# Side-chain swaps in a minibinder against an Acidilobus DUF371 protein

The target, a DUF371 domain-containing protein from Acidilobus: MSELASRWFHFRAKGHVNVTARHRTTIEITKEETLTPRGDCIIGVSSEASASSLPDWLRDELRNPNNAVLVVLCSSGLCDAVIGHGDPRITASNNMKIIIRKSDYVEGSTIMVRSNKAAADLNRELISRLAHGDDLHVYITYLPLITSNSHKNNI

The starting binder, 68 residues long: MKKLLIVIDLKNRDVFNMPIDEDATEEEIVKIIVERLGIDADDVNNYVAVMMPDEDGLVLYRVKKSKR

Computed backbone of the complex, before any changes:
């Protein structure tokens, strides 16, 4: 194996008793402290970070549609991962939340489009730990995507 | 002891969680990944691995063909 990246953006959020993670198209992490069961995309509250908290090295690479975006979500030693695409419309400018989307929809909180998972697809034991109030650790990076067929991309 | 190993198929966007021994070498880890996922040797470069070498850090690795 060879090391691709050791540069991750890492932050914490809190679980909450009302974390249900049943939303079928998005995952949300928010700086808001309150959560009702109707917020079924939210997996973390009281977040240390929002989309606007992303460092420039990450924000810049999220605008590249040829990059994969990788998010690792951990709670109490259990992790799950979400992979999707960057998009040139990503601004990561929202100051309250971060949203991962299965769709192509982009607004100021979006950090990933065409994700392989939404909240309902996350490991249910991970969700159970978050629903007991355990902390959420979020790790975000990017990597070059193998975007085409097996023919070599000569520059 | 077991530690985190997440393997990602970049082509198909599949994610796989695997337990590995804490003292496993990189060559042993690649062999485990290839054997458990049934990866064709020509496709191995489509895979990356995420490991947590310490409590707060993650490292991303490209899976490479083991030398002989």
């Amino acid at each position: 194996m060879s090391e691709l990246a050791s540069r991750w953006f890492h932050f914490r959020a809190k679980g909450h008793v009302n974390v249900t993670a049943r939303h079928r198209t998005t995952i949300e992490i928010t700086k808001e402290e309150t959560l009702t069961p109707r917020g079924d995309c939210i997996i973390g509250v009281s977040s240390e970070a929002s989309a606007s908290s992303l460092p420039d090295w990450l924000r810049d690479e999220l605008r590249n549609p040829n990059n994969a975006v990788l998010v690792v979500l951990c709670s109490s030693g259990l992790c799950d991962a979400v992979i999707g695409h960057g998009d040139p419309r990503i601004t990561a400018s929202n100051n309250m939340k971060i949203i991962i989307r299965k769709s192509d929809y982009v607004e100021g909180s979006t950090i990933m489009v065409r994700s392989n998972k939404a909240a309902a697809d996350l490991n249910r034991e991970l969700i159970s730990r978050l629903a007991h109030g355990d902390d959420l650790h979020v790790y975000i990076t990017y990597l070059p995507l193998i975007t085409s067929n097996s023919h070599k991309n000569n520059i | 002891m077991k530690k985190l190993l997440i393997v990602i198929d970049l082509k198909n966007r599949d994610v796989f969680n695997m337990p590995i021994d804490e003292d496993a070498t990189e060559e042993e880890i690649v062999k485990i990944i290839v054997e458990r996922l049934g990866i064709d040797a020509d496709d191995v470069n489509n895979y990356v691995a995420v490991m947590m070498p310490d409590e707060d850090g993650l490292v991303l690795y490209r899976v490479k063909k083991s030398k002989r």

In the starting model, the binder's strands lay against target strand residues including L70, C79, A81 and Y139, while a binder loop ran alongside the target's N-terminal segment, M1 to W8. All structures and effects on binding here were computed, and none was tested experimentally. Each candidate was compared with the reference, the best design up to that point.

## K64Y

Binder loop residue K64 rested against target S2. Once K64Y was introduced, the binder became a weaker one in the prediction. The tyrosine touched both M1 and S2 of the target, so the contacts did not explain the loss.

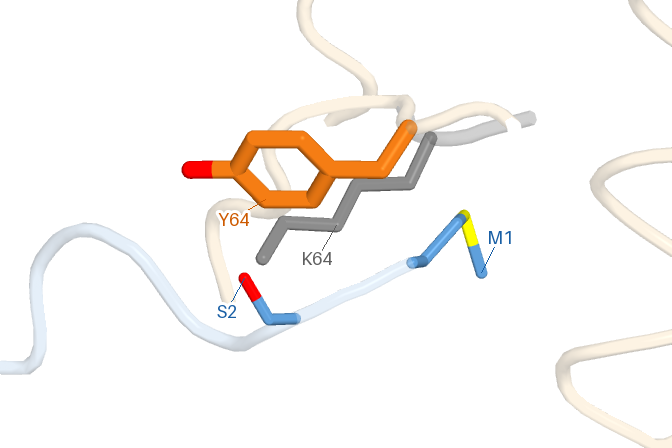
K64Y beside target M1 and S2, with the old side chain gray, the new one orange and target residues blue. Each close-up shows one of several predicted models, with close polar atoms joined by dashes; some don't hold up in repeat predictions, and the text doesn't count them.

## L10H + V63N

Both binder residues sat in loops, L10 against target L143 and V63 just grazing target M1. L10H + V63N rendered the binder far less potent at binding the target, as modeled. No reliable pose emerged. A polar histidine may have suited the leucine contact poorly, but neither swap was tested alone.

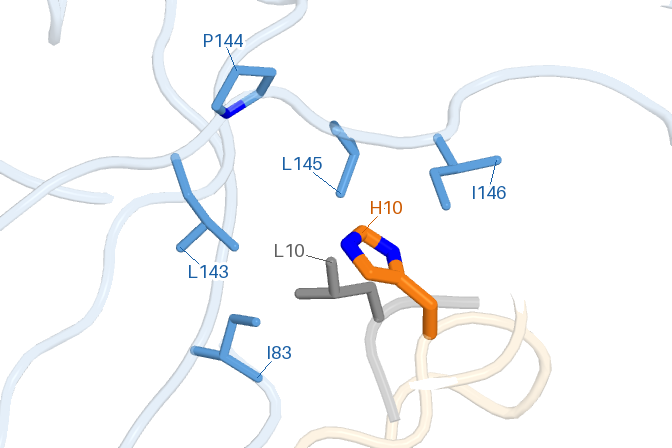
L10H, overlaid on the earlier design's pose, near target I83, L143 and I146.

## V59K

Binder loop residue V59 lay against target E3. For V59K, the model expected binding to hold. The lysine formed a salt bridge with E3, whose benefit may have been offset by the cost of desolvating both charges. The starting design remained the reference.

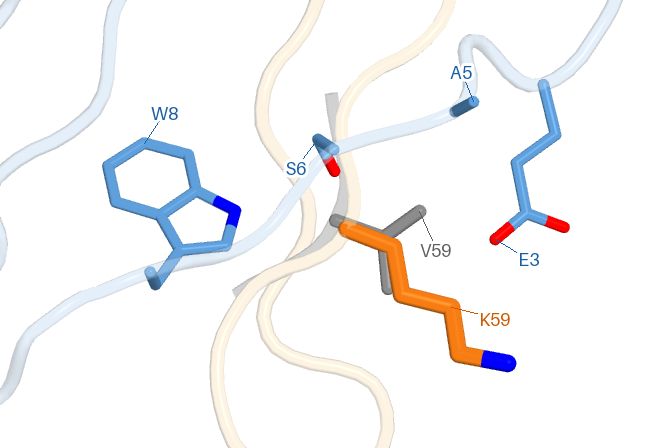
V59K with target E3, A5, S6 and W8.

## Y61T

In the same binder loop, Y61 covered target M1, S2 and E3. With Y61T in place, predicted binding weakened. Threonine only brushed E3, and binder R62 lost its backbone hydrogen bond to target S2. The short side chain probably gave this stretch too little support.

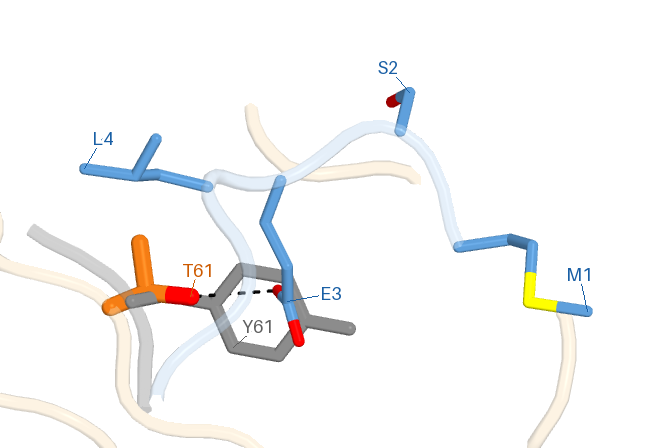
Y61T alongside target M1 through L4.

## V15A + L58V

Binder V15, on the second strand, contacted target A81. Binder L58 nestled against target W8, V72 and Y139 and made a backbone hydrogen bond to W8. V15A + L58V rendered the binder less potent in the model, which could not place it confidently. Both swaps trimmed nonpolar side chains, and either could have loosened the fit.

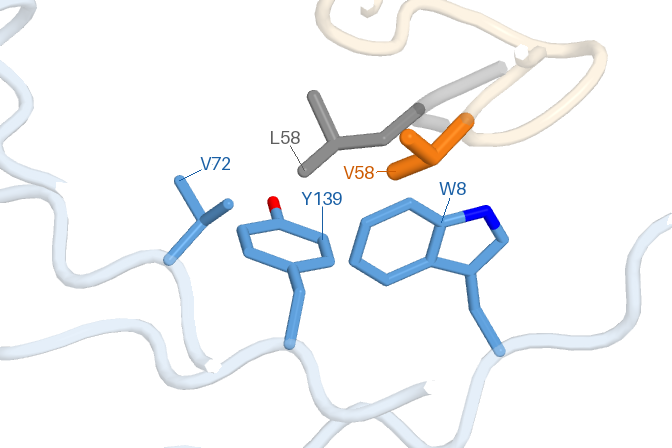
L58V among target W8, V72 and Y139.

## V15F + A49D

This candidate changed binder V15, over target A81, and third-strand A49, which hardly reached target M1. For V15F + A49D, the model expected binding to fall. The pose was uncertain, and the effect of the ring could not be separated from that of the new charge.

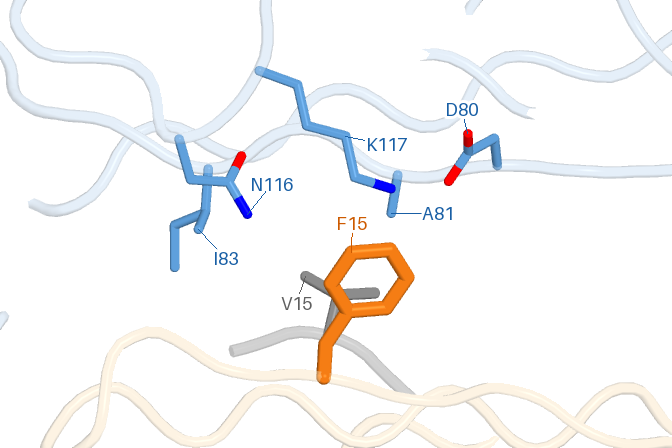
V15F, overlaid on the earlier design's pose, near target A81, I83, N116 and K117.

## V15F

Here the binder's valine over target A81 was the only residue changed. Once V15F was introduced, the binder was predicted to be far weaker, again without a dependable pose. Phenylalanine was thus harmful without A49D, probably because the space against the target strand was too shallow for a ring.

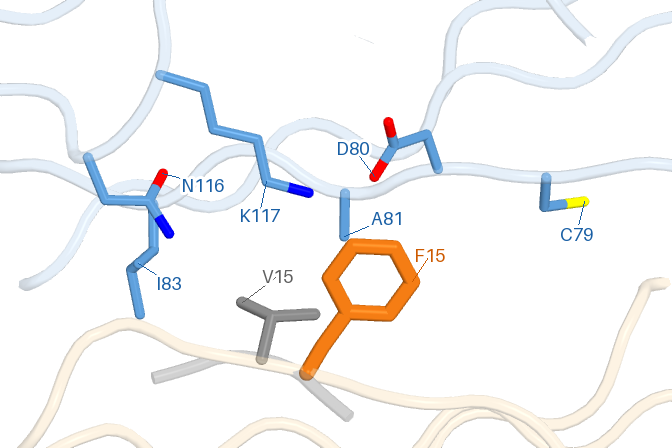
V15F near target C79, D80, A81 and I83.

## L10I

Binder L10, against target L143, was exchanged for its isomer. L10I rendered the binder neither more nor less potent by the model's estimate. Isoleucine kept L143 and also reached target I83, suggesting that either aliphatic shape would serve. The reference kept leucine.

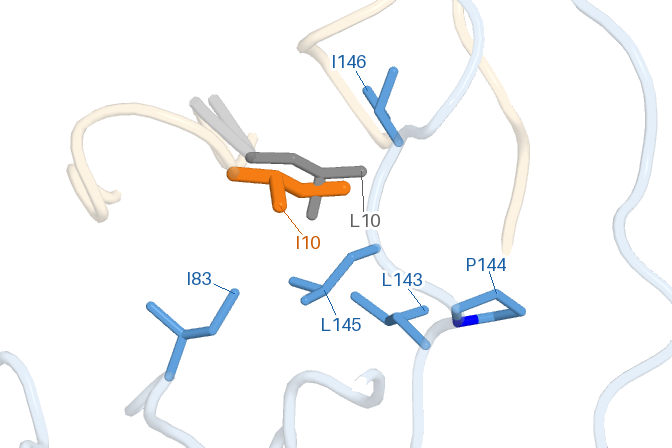
L10I with target I83, L143 and I146.

## V15L

This swap lengthened binder V15, facing target A81, by one carbon. For V15L, the model expected binding to drop, and it gave no trustworthy pose. Leucine may have been too long, and it lacks the beta branching that suits valine to a strand.

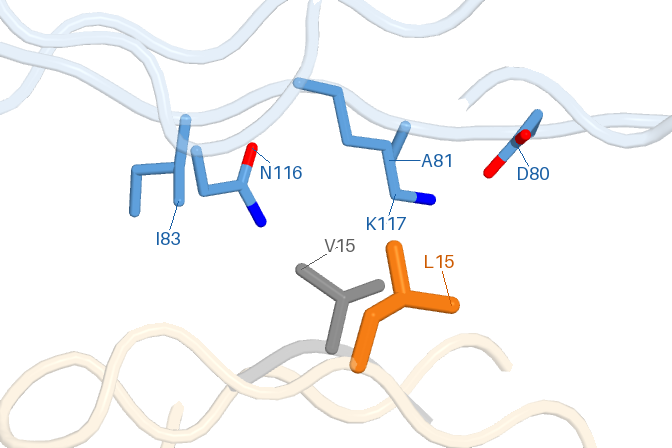
V15L near target A81, I83, N116 and K117.

## L60V

Binder loop residue L60 paired its backbone with target L4 and laid its side chain against target L4 and L143. Once L60V was introduced, modeled binding became weaker. The binder had no well-defined position, perhaps because valine was too short to span those two leucines.

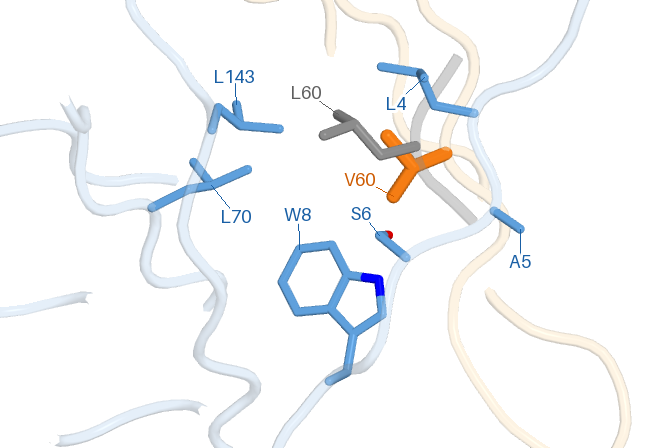
L60V among target L4, W8, L70 and L143.

## L10F

This candidate put a ring at binder L10, next to target L143. L10F left the binder less potent in the prediction. Phenylalanine touched target L143 and I146, while binder Y61 lost contact with target S2. The extra bulk may have shifted the binder slightly at the expense of its hold on the N-terminus.

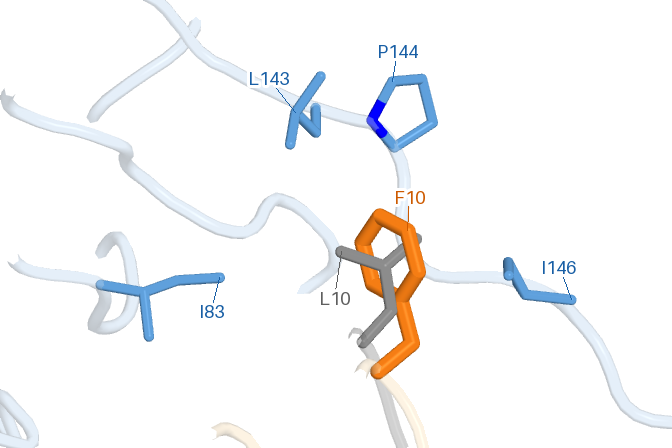
L10F with target I83, L143, P144 and I146.

## I8F

Binder I8, on the first strand, leaned on target L70. For I8F, the model expected binding to rise. The ring spread over target L70, A81 and I83; binder V15 also gained target I83, and binder M52 gained target V72 and C79. Phenylalanine apparently filled nonpolar space that isoleucine had left open. This candidate became the reference.

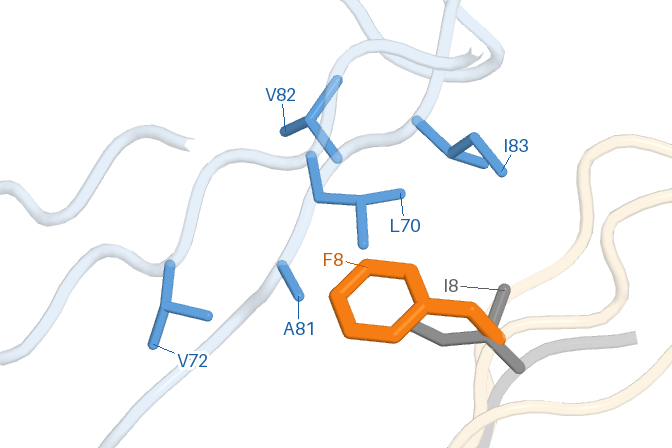
I8F with target L70, V72, A81 and I83.

## Y61E

Binder Y61, which had lain across target M1, S2 and E3, was given an acidic side chain. Once Y61E was introduced, the binder became far weaker in the prediction and could not be positioned with confidence. Losing the ring's packing while bringing a negative charge near target E3 was a plausible cause.

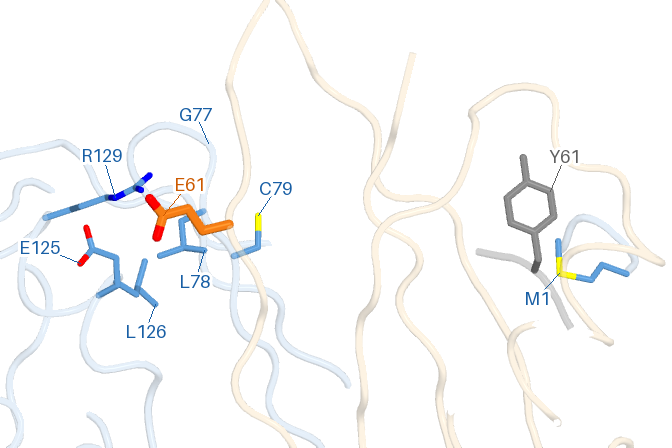
Y61E, overlaid on the earlier design's pose, with target M1, L78, E125 and R129.

## R13K

Binder R13, on the second strand, rested on target H85, hydrogen-bonded to the backbone of target R114 despite their like charges, and bonded through its own backbone to target N116. R13K lowered the binder's computed potency. Lysine kept these interactions and eased the charge proximity, so the contacts offered no clear explanation.

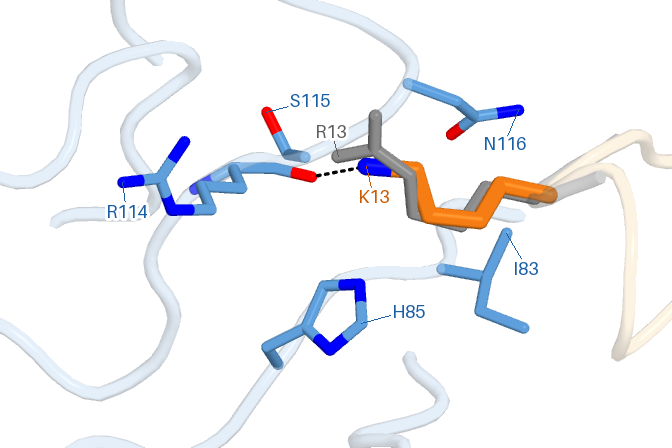
R13K with target H85, R114 and N116.

## R62L

Binder loop residue R62 made a backbone-to-backbone hydrogen bond with target S2 and lay against target L4. For R62L, the model expected binding to fall steeply. Leucine held no stable target contact. Binder I29 and V59 also let go of target M1 and E3, respectively, and binder N17 lost its hydrogen bond to the target C79 backbone. Arginine seemed to help hold the whole N-terminal arrangement together.

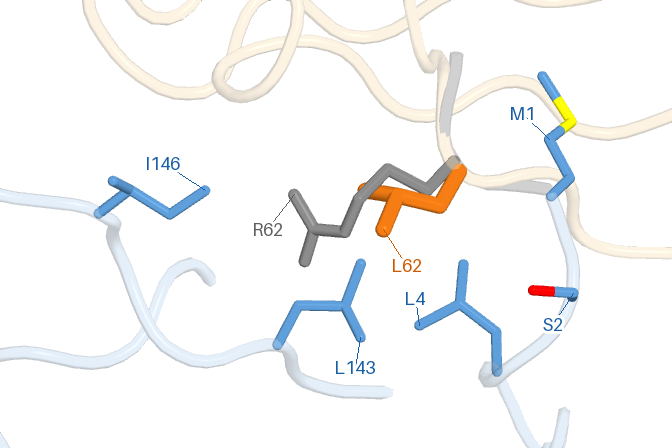
R62L with target M1, S2, L4 and L143.

## L4Q + V15T

On the binder's strands, L4 touched target C79, and V15 touched target A81 and I83. Once L4Q + V15T was introduced, the binder became a tighter one in the prediction.

Binder Q4 hydrogen-bonded to the backbone of target G77 and C79 and lay against L78 and C79. Binder T15 contacted target A81, V82 and I83 and hydrogen-bonded to the A81 backbone, N116 and K117, although binder R13 lost its bond to N116. Threonine offered valine's compact shape with a hydroxyl, and both new side chains found polar partners, but this candidate could not apportion the credit. It became the reference.

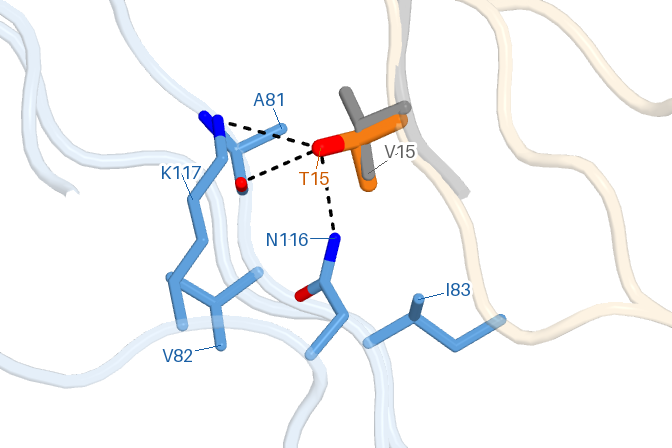
V15T with target A81, V82, I83, N116 and K117.

## Q4L

This swap restored leucine at binder position 4, where glutamine had bonded to the backbone of target G77 and C79, and left T15 in place. Q4L rendered the binder less potent, as modeled. Leucine retained only the packing against C79. Glutamine therefore contributed in its own right, probably through its hydrogen bonds, and stayed in the reference.

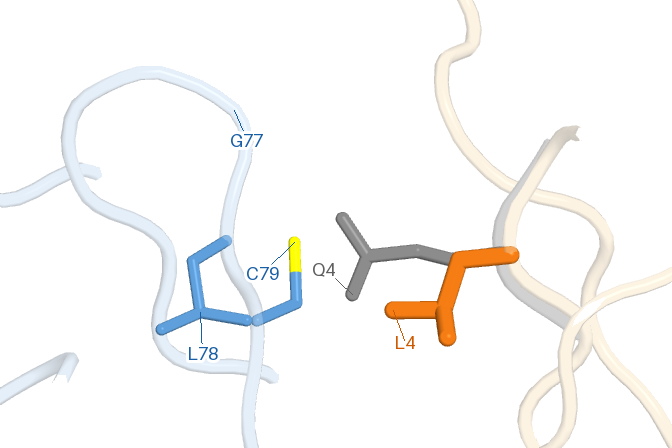
Q4L beside target G77, L78 and C79.

## Y61R

Binder Y61, over target M1, S2 and E3, was given a basic side chain. For Y61R, the model expected binding to increase. Arginine lay along target M1 and S2, with no salt bridge to E3. Given the threonine and glutamate results, long reach without negative charge probably mattered, and general attraction to the acidic neighborhood may have helped. Y61R was carried into the reference.

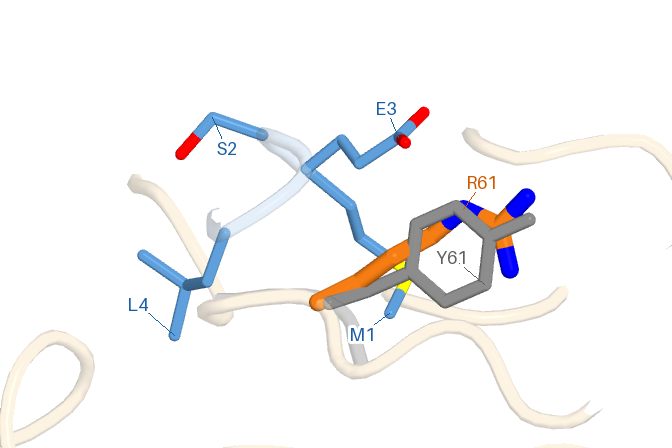
Y61R alongside target M1 through L4.

## V48Y

Binder V48, on the third strand, touched target L143 in the reference. Once V48Y was introduced, predicted binding became weaker. Tyrosine reached target L4 and L143, and binder F8 and L10 gained contacts, but binder L60 lost its packing against target L4. The ring may have crowded out a more valuable interaction.

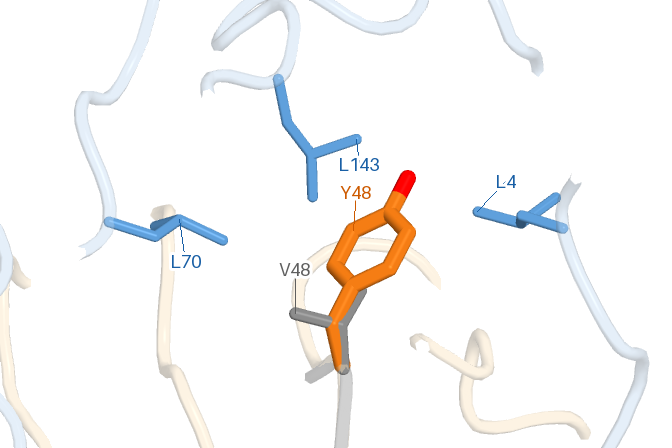
V48Y with target L4, L70 and L143.

## The final design

The best design carried L4Q + I8F + V15T + Y61R. It was predicted to bind far better than the starting binder, with a confidently modeled interface.

Its sequence: MKKQLIVFDLKNRDTFNMPIDEDATEEEIVKIIVERLGIDADDVNNYVAVMMPDEDGLVLRRVKKSKR

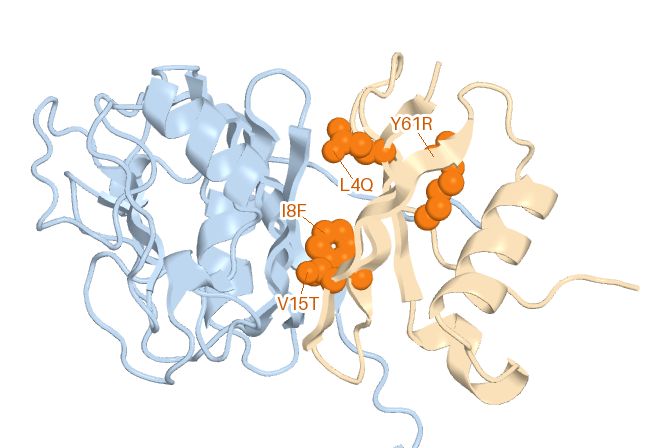
The final complex, with the target pale blue, the binder pale orange and the side chains that differ from the start as orange spheres.

## What the target wants from a binder

On the target's strands, the predictions favored a nonpolar center with hydrogen bonds around it. Phenylalanine at binder position 8 covered target L70, A81 and I83, and glutamine at 4 engaged the target backbone at G77 and C79. Position 15 suited a small beta-branched residue; threonine there reached target N116 and K117, though its separate benefit was not established. Arginine was preferred to lysine at 13, and leucine or isoleucine served at 10.

Along the target's N-terminus, the predictions favored an intact binder loop, with leucine at 60 and arginine at 62 pairing their backbones with target L4 and S2, and a long side chain at 61, where arginine did best. Binder L58 sat against target W8 and Y139, but was never changed alone.

The swaps to avoid, by these predictions, were aromatic rings at binder positions 10, 15, 48 and 64, leucine at 15 or 62, shortening at 60 or 61, and negative charge at 61. Neither an added salt bridge nor wider contact was enough by itself to raise predicted binding.